Substitutions in a nanobody against a polymerase beta nucleotidyltransferase domain-containing protein

The target was a polymerase beta nucleotidyltransferase domain-containing protein from the FCB group.

Target sequence, possibly a single domain: MALCIEDNHLEAVQRILNLHFEGMEVWAHGSRVTGVDLTPETELELVAISERPLSFEVMTAVEKAFVDSGLPFRVDIMDWAKLPESLQKQIKKEHVVVQAAAEQ

Starting nanobody, numbered sequentially along the chain: EVQLVESGGGVVQPGGSLRLSCAASGFTFRDYIMSWVRQAPGKGPEWVSSIGLKGRYTMYADSVKGRFTISRDNSKNTLYLQMNSLRPEDTALYYCAKDLGEDSIFTRSSQGTLVTVSS

Co-folded model of the target and the binder:
């Protein structure tokens, strides 16, 4: 599967993820992965593949960074460790890796 | 101009419940963390709760965890605080704030809504 996003926008997204989630794997899911009902304004849906719940401060800082980024679409980011198992299974079936985990 | 209008306060007995609302205008509500802050008579302001942009992430002061629930409806530009199991020490003027509330302590832009918990 390929992510439906302009290259320059993906680069901006990846810079923000590297700053806020250094070394953490991040997946894209949803409409920009499935290719369904796309417009330039279609929200980008991400999930940070956390082992333990991330703090309120971390998650809201990255939310604000995306608001301040100037991207023409909104970015929604979820914390994997806080997701119900049914949603985790659904996302595992259909996603694109946007930031790879750092090796230990 | 930023405007925040609180409502839903009143007098209740200990153990009672109230739901506070905060109507927001003059800014893009969905782009900001929102908070509830309270001030008891003769005391300094106390942060109560904050909520992230989509309402997915919340944080509470230890004194209210498990009793209060913050929520927001971005389509209505409205912030809420459901207060259950109210105690006399919850008596305060409650007001909402843009962001985390610490900076808004000095420049409160709203009247607040009074909650009184007493027999």
């Amino acid at each position: 599967m390929a992510l439906c996003i302009e290259d320059n926008h993906l680069e901006a997204v990846q810079r923000i993820l590297n700053l806020h989630f250094e070394g953490m794997e991040v997946w894209a899911h949803g409409s920009r992965v499935t290719g369904v009902d796309l417009t330039p304004e279609t929200e980008l849906e991400l999930v940070a593949i956390s082992e333990r719940p991330l703090s309120f401060e971390v998650m809201t800082a990255v939310e604000k960074a995306f608001v301040d980024s100037g991207l023409p679409f909104r970015v929604d980011i979820m914390d994997w460790a806080k997701l119900p198992e049914s949603l985790q299974k659904q996302i595992k079936k259909e996603h694109v890796v946007v930031q790879a985990a750092a090796e230990q | 101009e930023v405007q925040l209008v609180e409502s839903g306060g009143g007098v209740v007995q200990p153990g009672g419940s109230l739901r506070l609302s905060c109507a927001a205008s003059g800014f893009t509500f969905r782009d900001y963390i929102m908070s509830w802050v309270r001030q008891a008579p003769g005391k300094g302001p106390e942060w109560v709760s904050s909520i992230g942009l989509k309402g997915r992430y919340t944080m509470y002061a230890d004194s209210v965890k498990g009793r209060f629930t913050i929520s927001r409806d971005n389509s209505k530009n409205t912030l809420y605080l459901q207060m259950n199991s109210l105690r006399p020490e919850d008596t305060a003027l409650y007001y909402c704030a843009k962001d985390l509330g610490e900076d808004s302590i000095f420049t409160r832009s709203s009247q607040g809504t009074l909650v009184t918990v007493s027999s």

All structures and outcomes here were predicted by computer, and none was checked in an experiment.

The first design combined Leu53→Tyr and Tyr57→Leu, which likely made the nanobody a far looser binder than the starting baseline. Binder Leu53 had packed against target Glu63 and made a backbone hydrogen bond with it. Binder Tyr57 had covered target Phe56, Met59 and Glu63 while hydrogen bonding to the Ile77 backbone. The variant had no reliable pose, so neither substitution could be singled out.

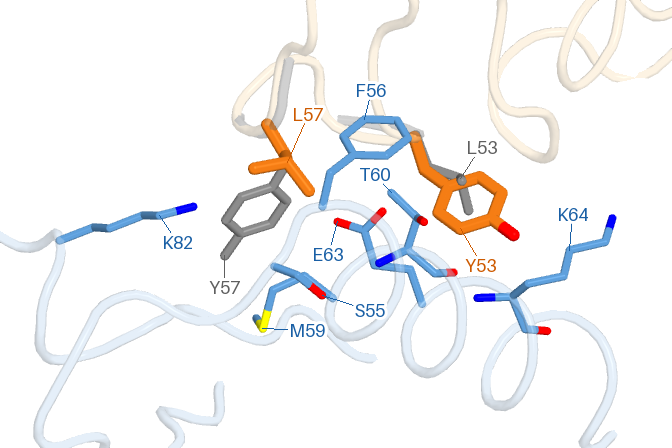
Leu53→Tyr and Tyr57→Leu overlaid on the earlier pose, with old side chains gray, new ones orange and target residues, including Phe56 and Glu63, blue. Each close-up shows one of several predicted models, with close polar atoms joined by dashes; the description keeps to bonds found in a majority of the models.

Gly52→Ser, set against the baseline, was predicted to be weaker. Both residues only grazed target Phe56, Thr60 and Glu63, but binder Tyr57 lost its packing on target Glu63 and its bond to the Ile77 backbone. The cost may therefore have been indirect.

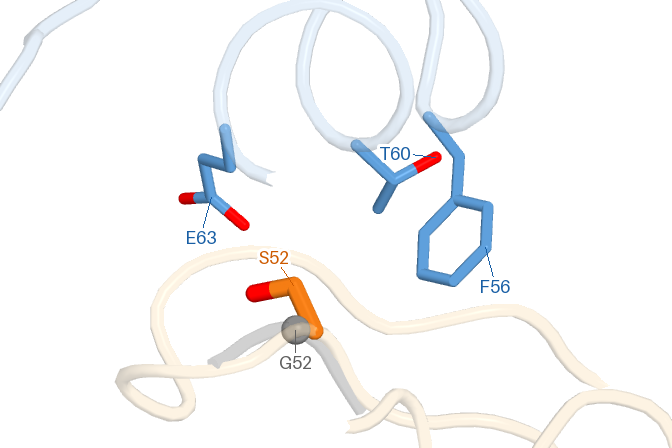
Gly52→Ser beside target Phe56, Thr60 and Glu63.

For Arg30→Gln, Gly52→Phe and Arg56→Gly together, the computed verdict was much worse binding. Binder Arg30 had rested on target Arg74, while binder Arg56 had formed a salt bridge with target Asp76 and lain against Met78. No dependable pose emerged, plausibly because of the missing salt bridge or crowding by the new ring.

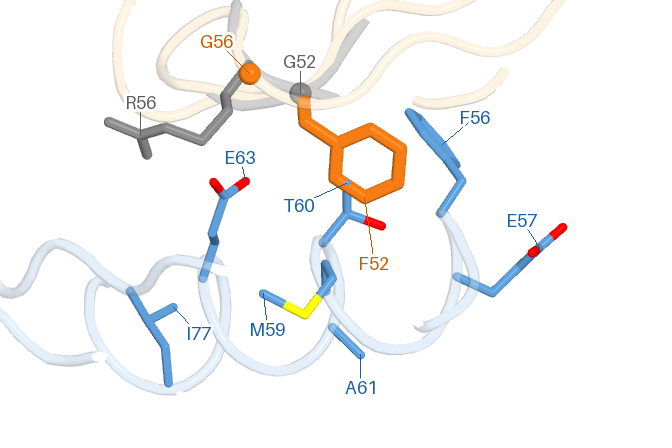
Gly52→Phe and Arg56→Gly on the earlier pose, near target Phe56, Glu63 and Ile77.

Ile33→Val, Lys54→Arg and Gly101→Leu gave what was likely a better binder than the baseline in the model. Binder Val33 still packed on target Thr60, and binder Leu101 brushed target Phe56 where glycine had made no steady contact. Binder Arg54 kept lysine's salt bridges to target Glu43 and Asp76 and added a hydrogen bond to the Val75 backbone, despite approaching the positive Arg74. Arginine's broad guanidinium group can serve several acceptors at once, which may have helped, though its effect was not isolated. All three substitutions entered the baseline.

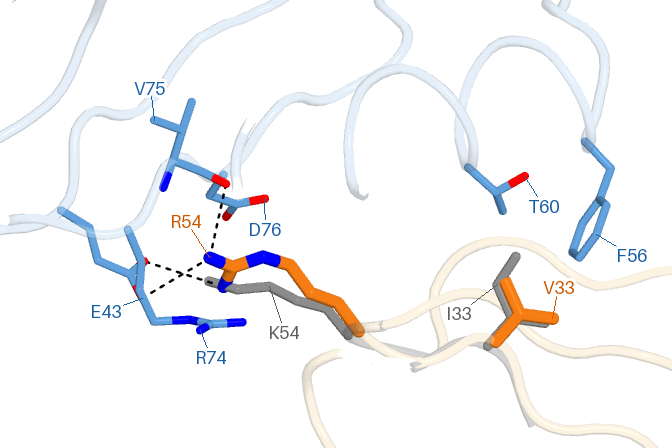
Lys54→Arg and Ile33→Val with target Glu43, Thr60, Val75 and Asp76.

The predicted affinity with Asp31→Phe trailed the new baseline's by a wide margin. Phenylalanine kept the backbone hydrogen bond with target Lys64 and the packing on Val67, but lost the salt bridge to Arg74. The pose shifted and binder Arg30 came off target Arg74, suggesting that the aspartate had anchored this edge.

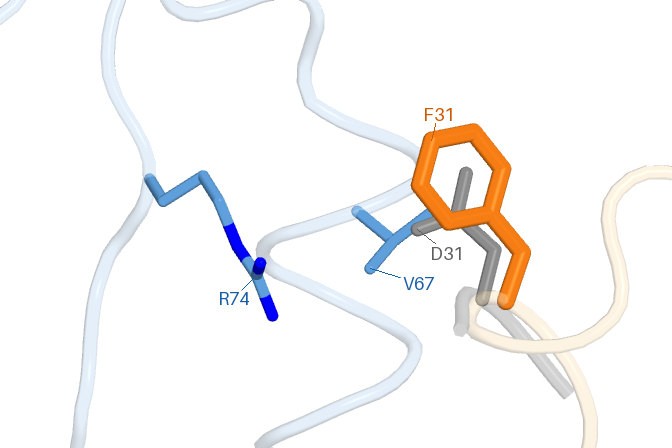
Asp31→Phe beside target Val67 and Arg74.

Val33→His with Arg54→His was predicted to make a far looser binder. The nanobody took a different pose, with its His33 packing and hydrogen bonding against target Glu45, away from Thr60. Binder His54 merely skimmed target Glu43. Being shorter and mostly neutral, histidine probably could not sustain arginine's salt bridges.

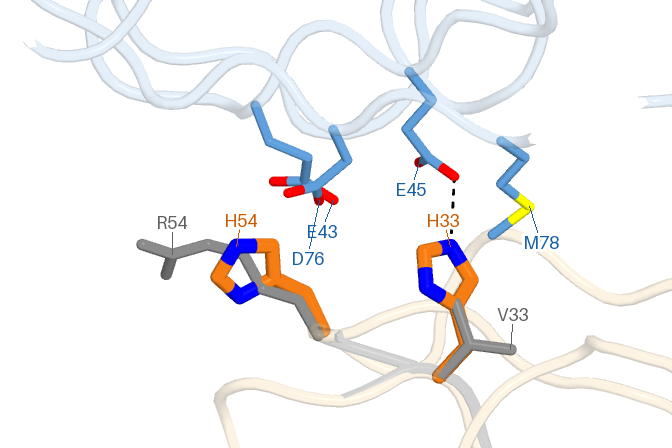
Arg54→His and Val33→His near target Glu43, Glu45 and Asp76, with the old binder laid onto the new pose.

Tyr57→Phe, compared with the baseline, was modelled as much weaker. The ring still lay on target Phe56, Met59 and Glu63, but the hydrogen bonds to the Ile77 and Asp79 backbones disappeared, as did the packing on Asp79. The pose moved, and binder Arg30 left target Arg74. Since only a hydroxyl had been removed, that group apparently fastened the ring to the target's strand.

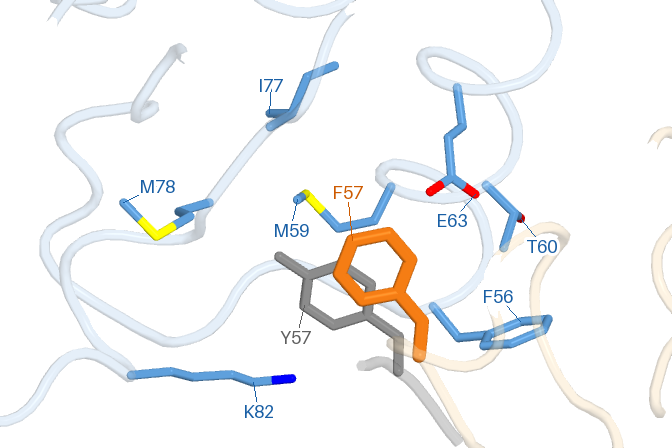
Tyr57→Phe among target Phe56, Met59, Glu63 and Ile77.

The verdict on Gly52→Tyr was a large drop in predicted binding. Glycine had sat just within reach of target Phe56, Thr60 and Glu63, and the variant could not be placed with confidence. An aromatic ring probably needed more room than this helix face allowed.

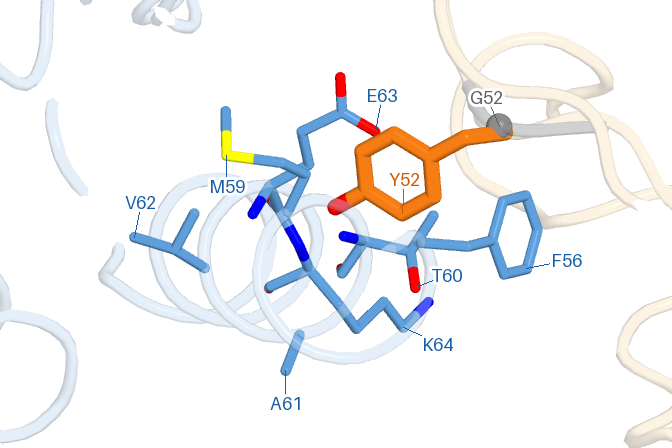
Gly52→Tyr on the earlier pose, with target Phe56, Thr60 and Glu63.

Arg30→Lys plus Gly52→Ser was expected to give a much poorer binder than the baseline. Binder Ser52 hydrogen bonded to target Glu63, and binder Leu53 and Arg54 gained packing along the same helix. However, binder Lys30 found no lasting partner, and binder Asp31 lost its hold on target Lys64, Val67 and Arg74. The new contacts apparently did not repay those losses.

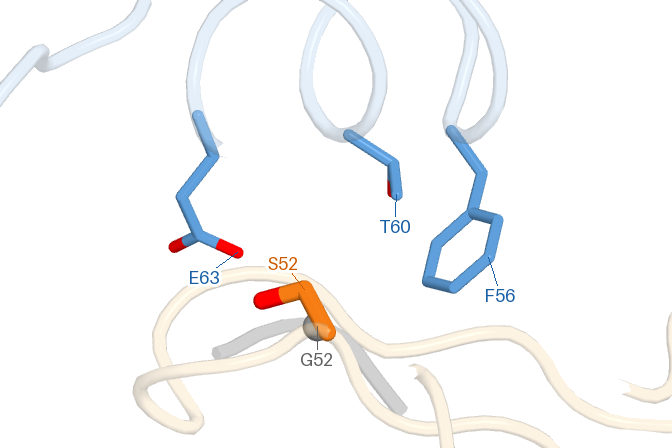
Gly52→Ser with target Phe56, Thr60 and Glu63.

With Arg56→Leu and Met59→Phe, computed affinity fell far short of the baseline's. Binder Arg56 had engaged target Asp76 and Met78, and the binder's Met59 had leaned on target Phe56. There was no trustworthy pose, but leucine cannot form a salt bridge, and a rigid ring may have fitted less well than flexible methionine.

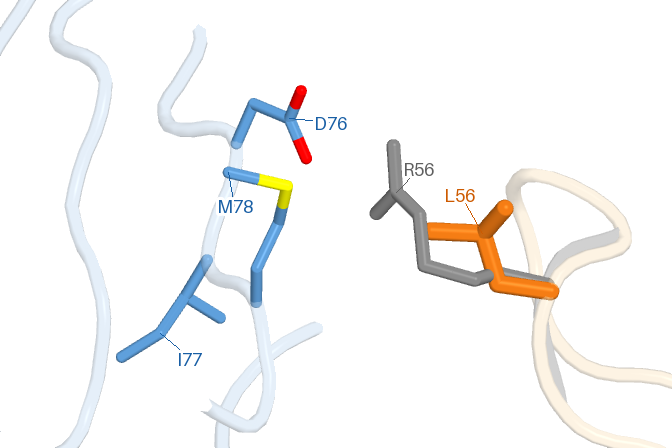
Arg56→Leu on the earlier pose, beside target Asp76, Ile77 and Met78.

Tyr32→Phe, Gly52→Arg and Met59→Gly together greatly loosened predicted binding and left the pose uncertain. Binder Tyr32 had only grazed target Lys64. The likelier causes were a long side chain crowding the target helix from position 52, or the loss of methionine's packing on target Phe56.

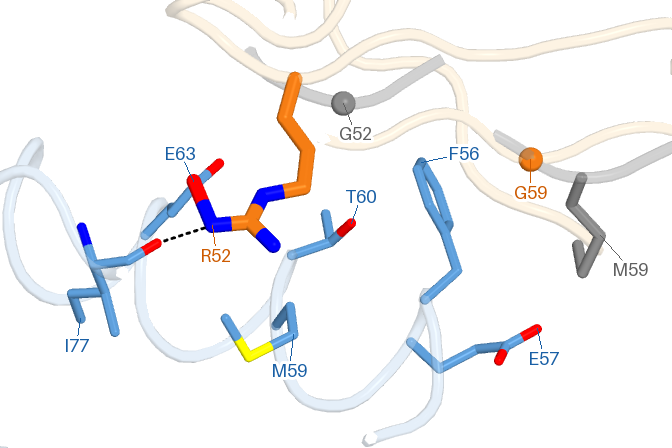
Gly52→Arg and Met59→Gly near target Phe56, Glu57, Thr60 and Glu63.

Against the baseline, the design with Arg30→Lys, Asp31→Asn and Leu53→Ala was computed to be far weaker. The original residues had contacted target Arg74, Lys64, Val67 and Glu63. No convincing pose was found, perhaps because asparagine removed the charge facing target Arg74 while alanine offered Glu63 less surface.

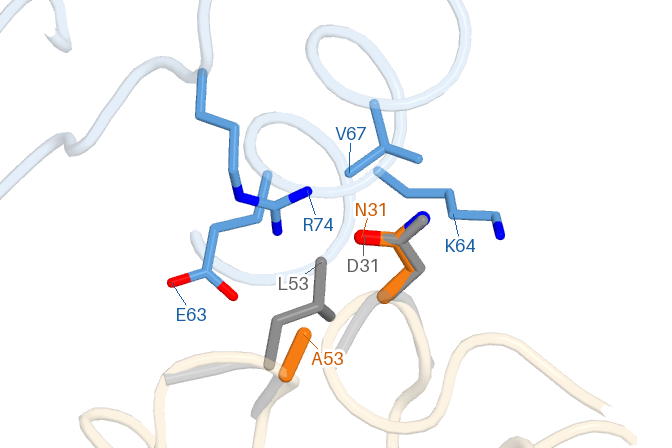
Asp31→Asn and Leu53→Ala on the earlier pose, with target Glu63, Lys64, Val67 and Arg74.

For Arg54→Tyr, the modelled verdict was sharply worsened binding, with no settled pose. Arginine had linked target Glu43, Asp76 and the Val75 backbone. A neutral ring cannot replace salt bridges, so this single substitution suggested that the acidic patch needed a positive partner.

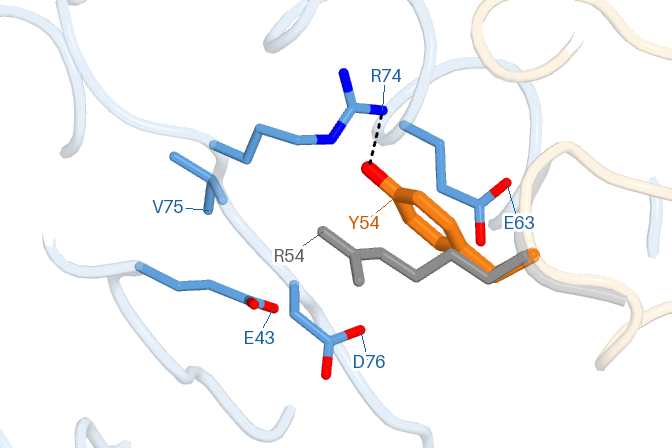
Arg54→Tyr near target Glu43, Val75 and Asp76.

Tyr32→Trp with Arg56→Met was predicted to yield a much poorer binder, whose placement was unclear. Methionine kept much of arginine's length but not the charge that had paired with target Asp76. Tryptophan also added bulk where tyrosine had lightly touched target Lys64, so either could have contributed.

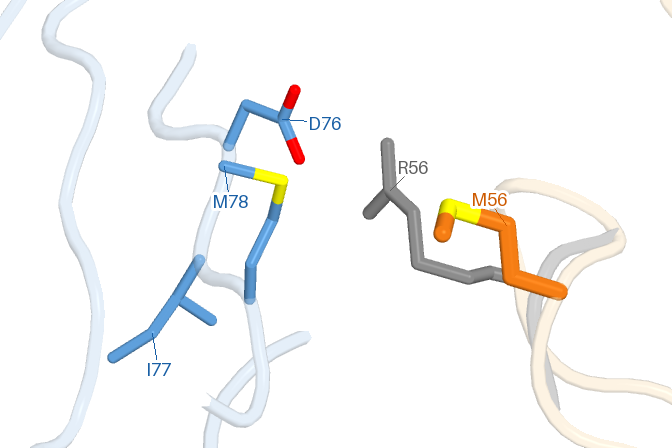
Arg56→Met on the earlier pose, beside target Asp76, Ile77 and Met78.

The expected affinity with Ser50→Ile and Thr58→Tyr lagged far behind the baseline's. Binder position 50 packed against target Phe56 both before and after, and position 58 remained at its fringe. Both side chains grew, but the contacts did not explain the drop.

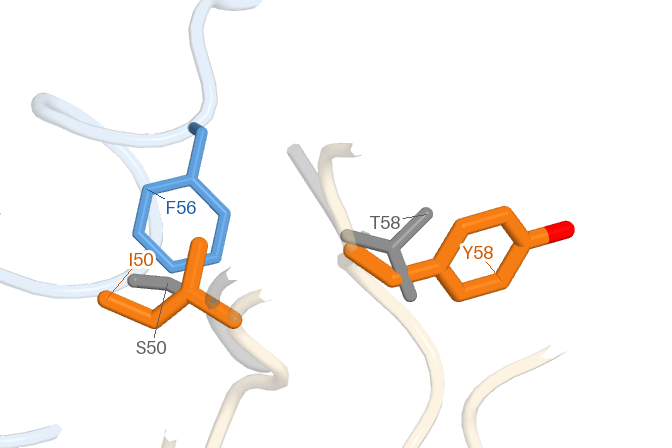
Ser50→Ile and Thr58→Tyr around target Phe56.

Gly52→Asp made the nanobody a tighter binder than the baseline in the prediction. Where glycine had hardly touched the helix, aspartate packed against target Glu63. This brought two negative charges together, and binder Asp31 and Leu53 lost their backbone hydrogen bonds with target Lys64 and Glu63, respectively. The packing may have helped, but the contacts accounted poorly for the gain. Asp52 was carried forward.

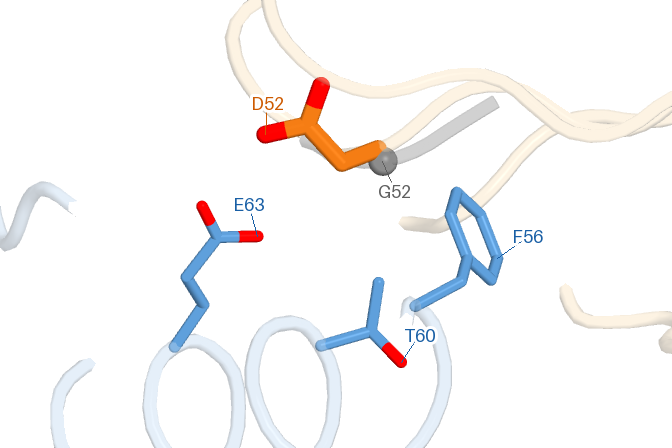
Gly52→Asp beside target Phe56, Thr60 and Glu63.

Asp31→Tyr with Tyr57→His, versus this updated baseline, was predicted to be much weaker. Binder Asp31 had contacted target Val67 and Arg74. Binder Tyr57 by then lay against target Phe56, Met59, Asp79 and Lys82, bonding to the Asp79 backbone. The variant lacked a reliable pose, plausibly because a salt bridge and an aromatic anchor were disturbed together.

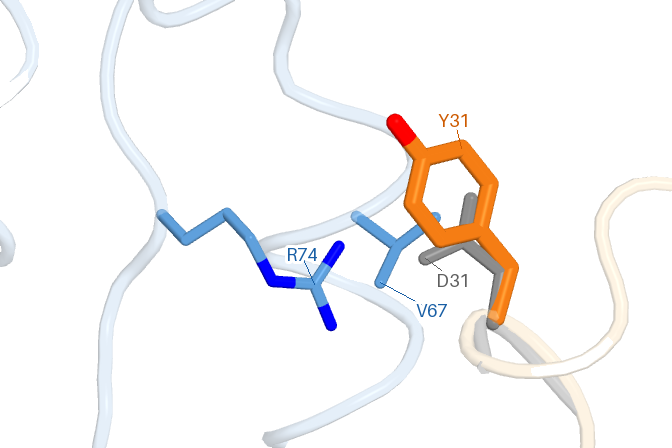
Asp31→Tyr on the earlier pose, with target Val67 and Arg74.

The computed verdict for Tyr32→His with Glu102→Pro was improved binding. Binder His32 only brushed target Lys64, as tyrosine had, and position 102 made no consistent contact either way, so the contacts offered no explanation. Proline might have stiffened its loop, but neither substitution was tried alone. Both joined the baseline.

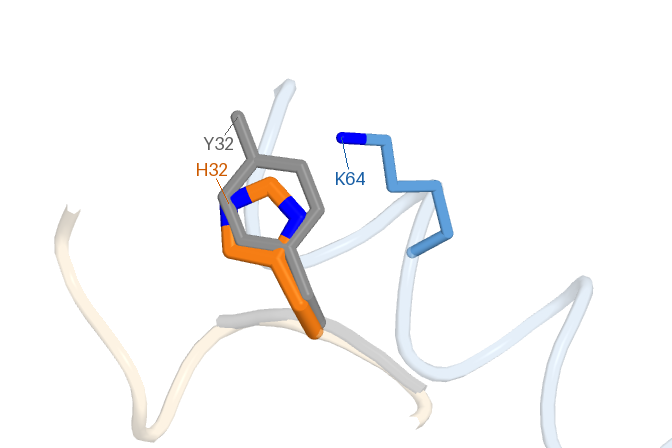
Tyr32→His beside target Lys64.

Asp52→Arg, Arg54→Ser and Leu101→Phe were expected to give a far poorer binder than the baseline. Binder Asp52 had packed on target Glu63, binder Arg54 had bridged target Glu43 and Asp76, and binder Leu101 had by then settled against target Phe56. No credible pose remained, consistent with earlier results for bulk at position 52 and lost charge at 54.

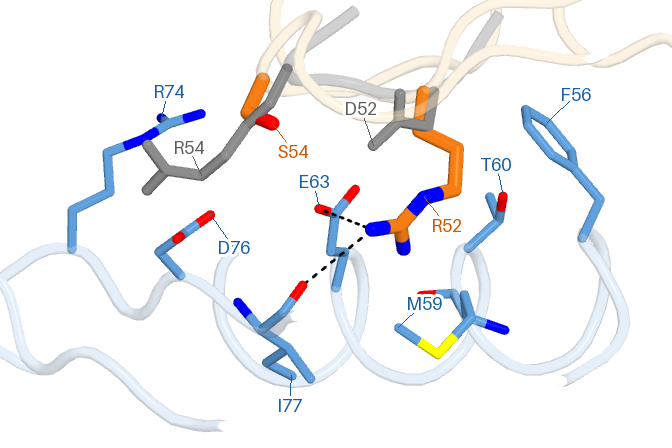
Asp52→Arg and Arg54→Ser near target Phe56, Glu63, Arg74 and Asp76.

The best design overall carried Tyr32→His, Ile33→Val, Gly52→Asp, Lys54→Arg, Gly101→Leu and Glu102→Pro. It had a confidently modelled interface and was predicted to bind far better than the starting nanobody.

Final sequence: EVQLVESGGGVVQPGGSLRLSCAASGFTFRDHVMSWVRQAPGKGPEWVSSIDLRGRYTMYADSVKGRFTISRDNSKNTLYLQMNSLRPEDTALYYCAKDLLPDSIFTRSSQGTLVTVSS

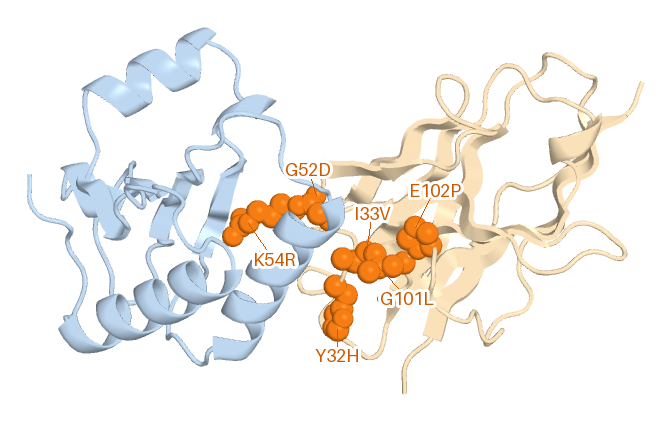
The final complex, with the target pale blue, the binder pale orange and side chains that differ from the start as orange spheres.

The predictions favored a binder that matched the charges on the target's strand and nearby loops. That meant arginine at binder position 54 for target Glu43, Asp76 and the Val75 backbone, and aspartate at 31 for target Arg74. Keeping binder Arg30 and Arg56 also looked useful, although they were only changed alongside other residues. Position 57 called for tyrosine, with its ring against the target helix and its hydroxyl available to the strand backbone.

Along that helix, the models favored moderately sized side chains: binder Val33, Ser50, Met59 and Leu101 around target Phe56, and binder Asp52 and Leu53 against target Glu63. Position 52 was selective, since aspartate beat glycine while serine did not. The changes to avoid, by these predictions, were aromatic residues or arginine at 52, neutral replacements at 31, 54 or 56, and removal of the hydroxyl at 57.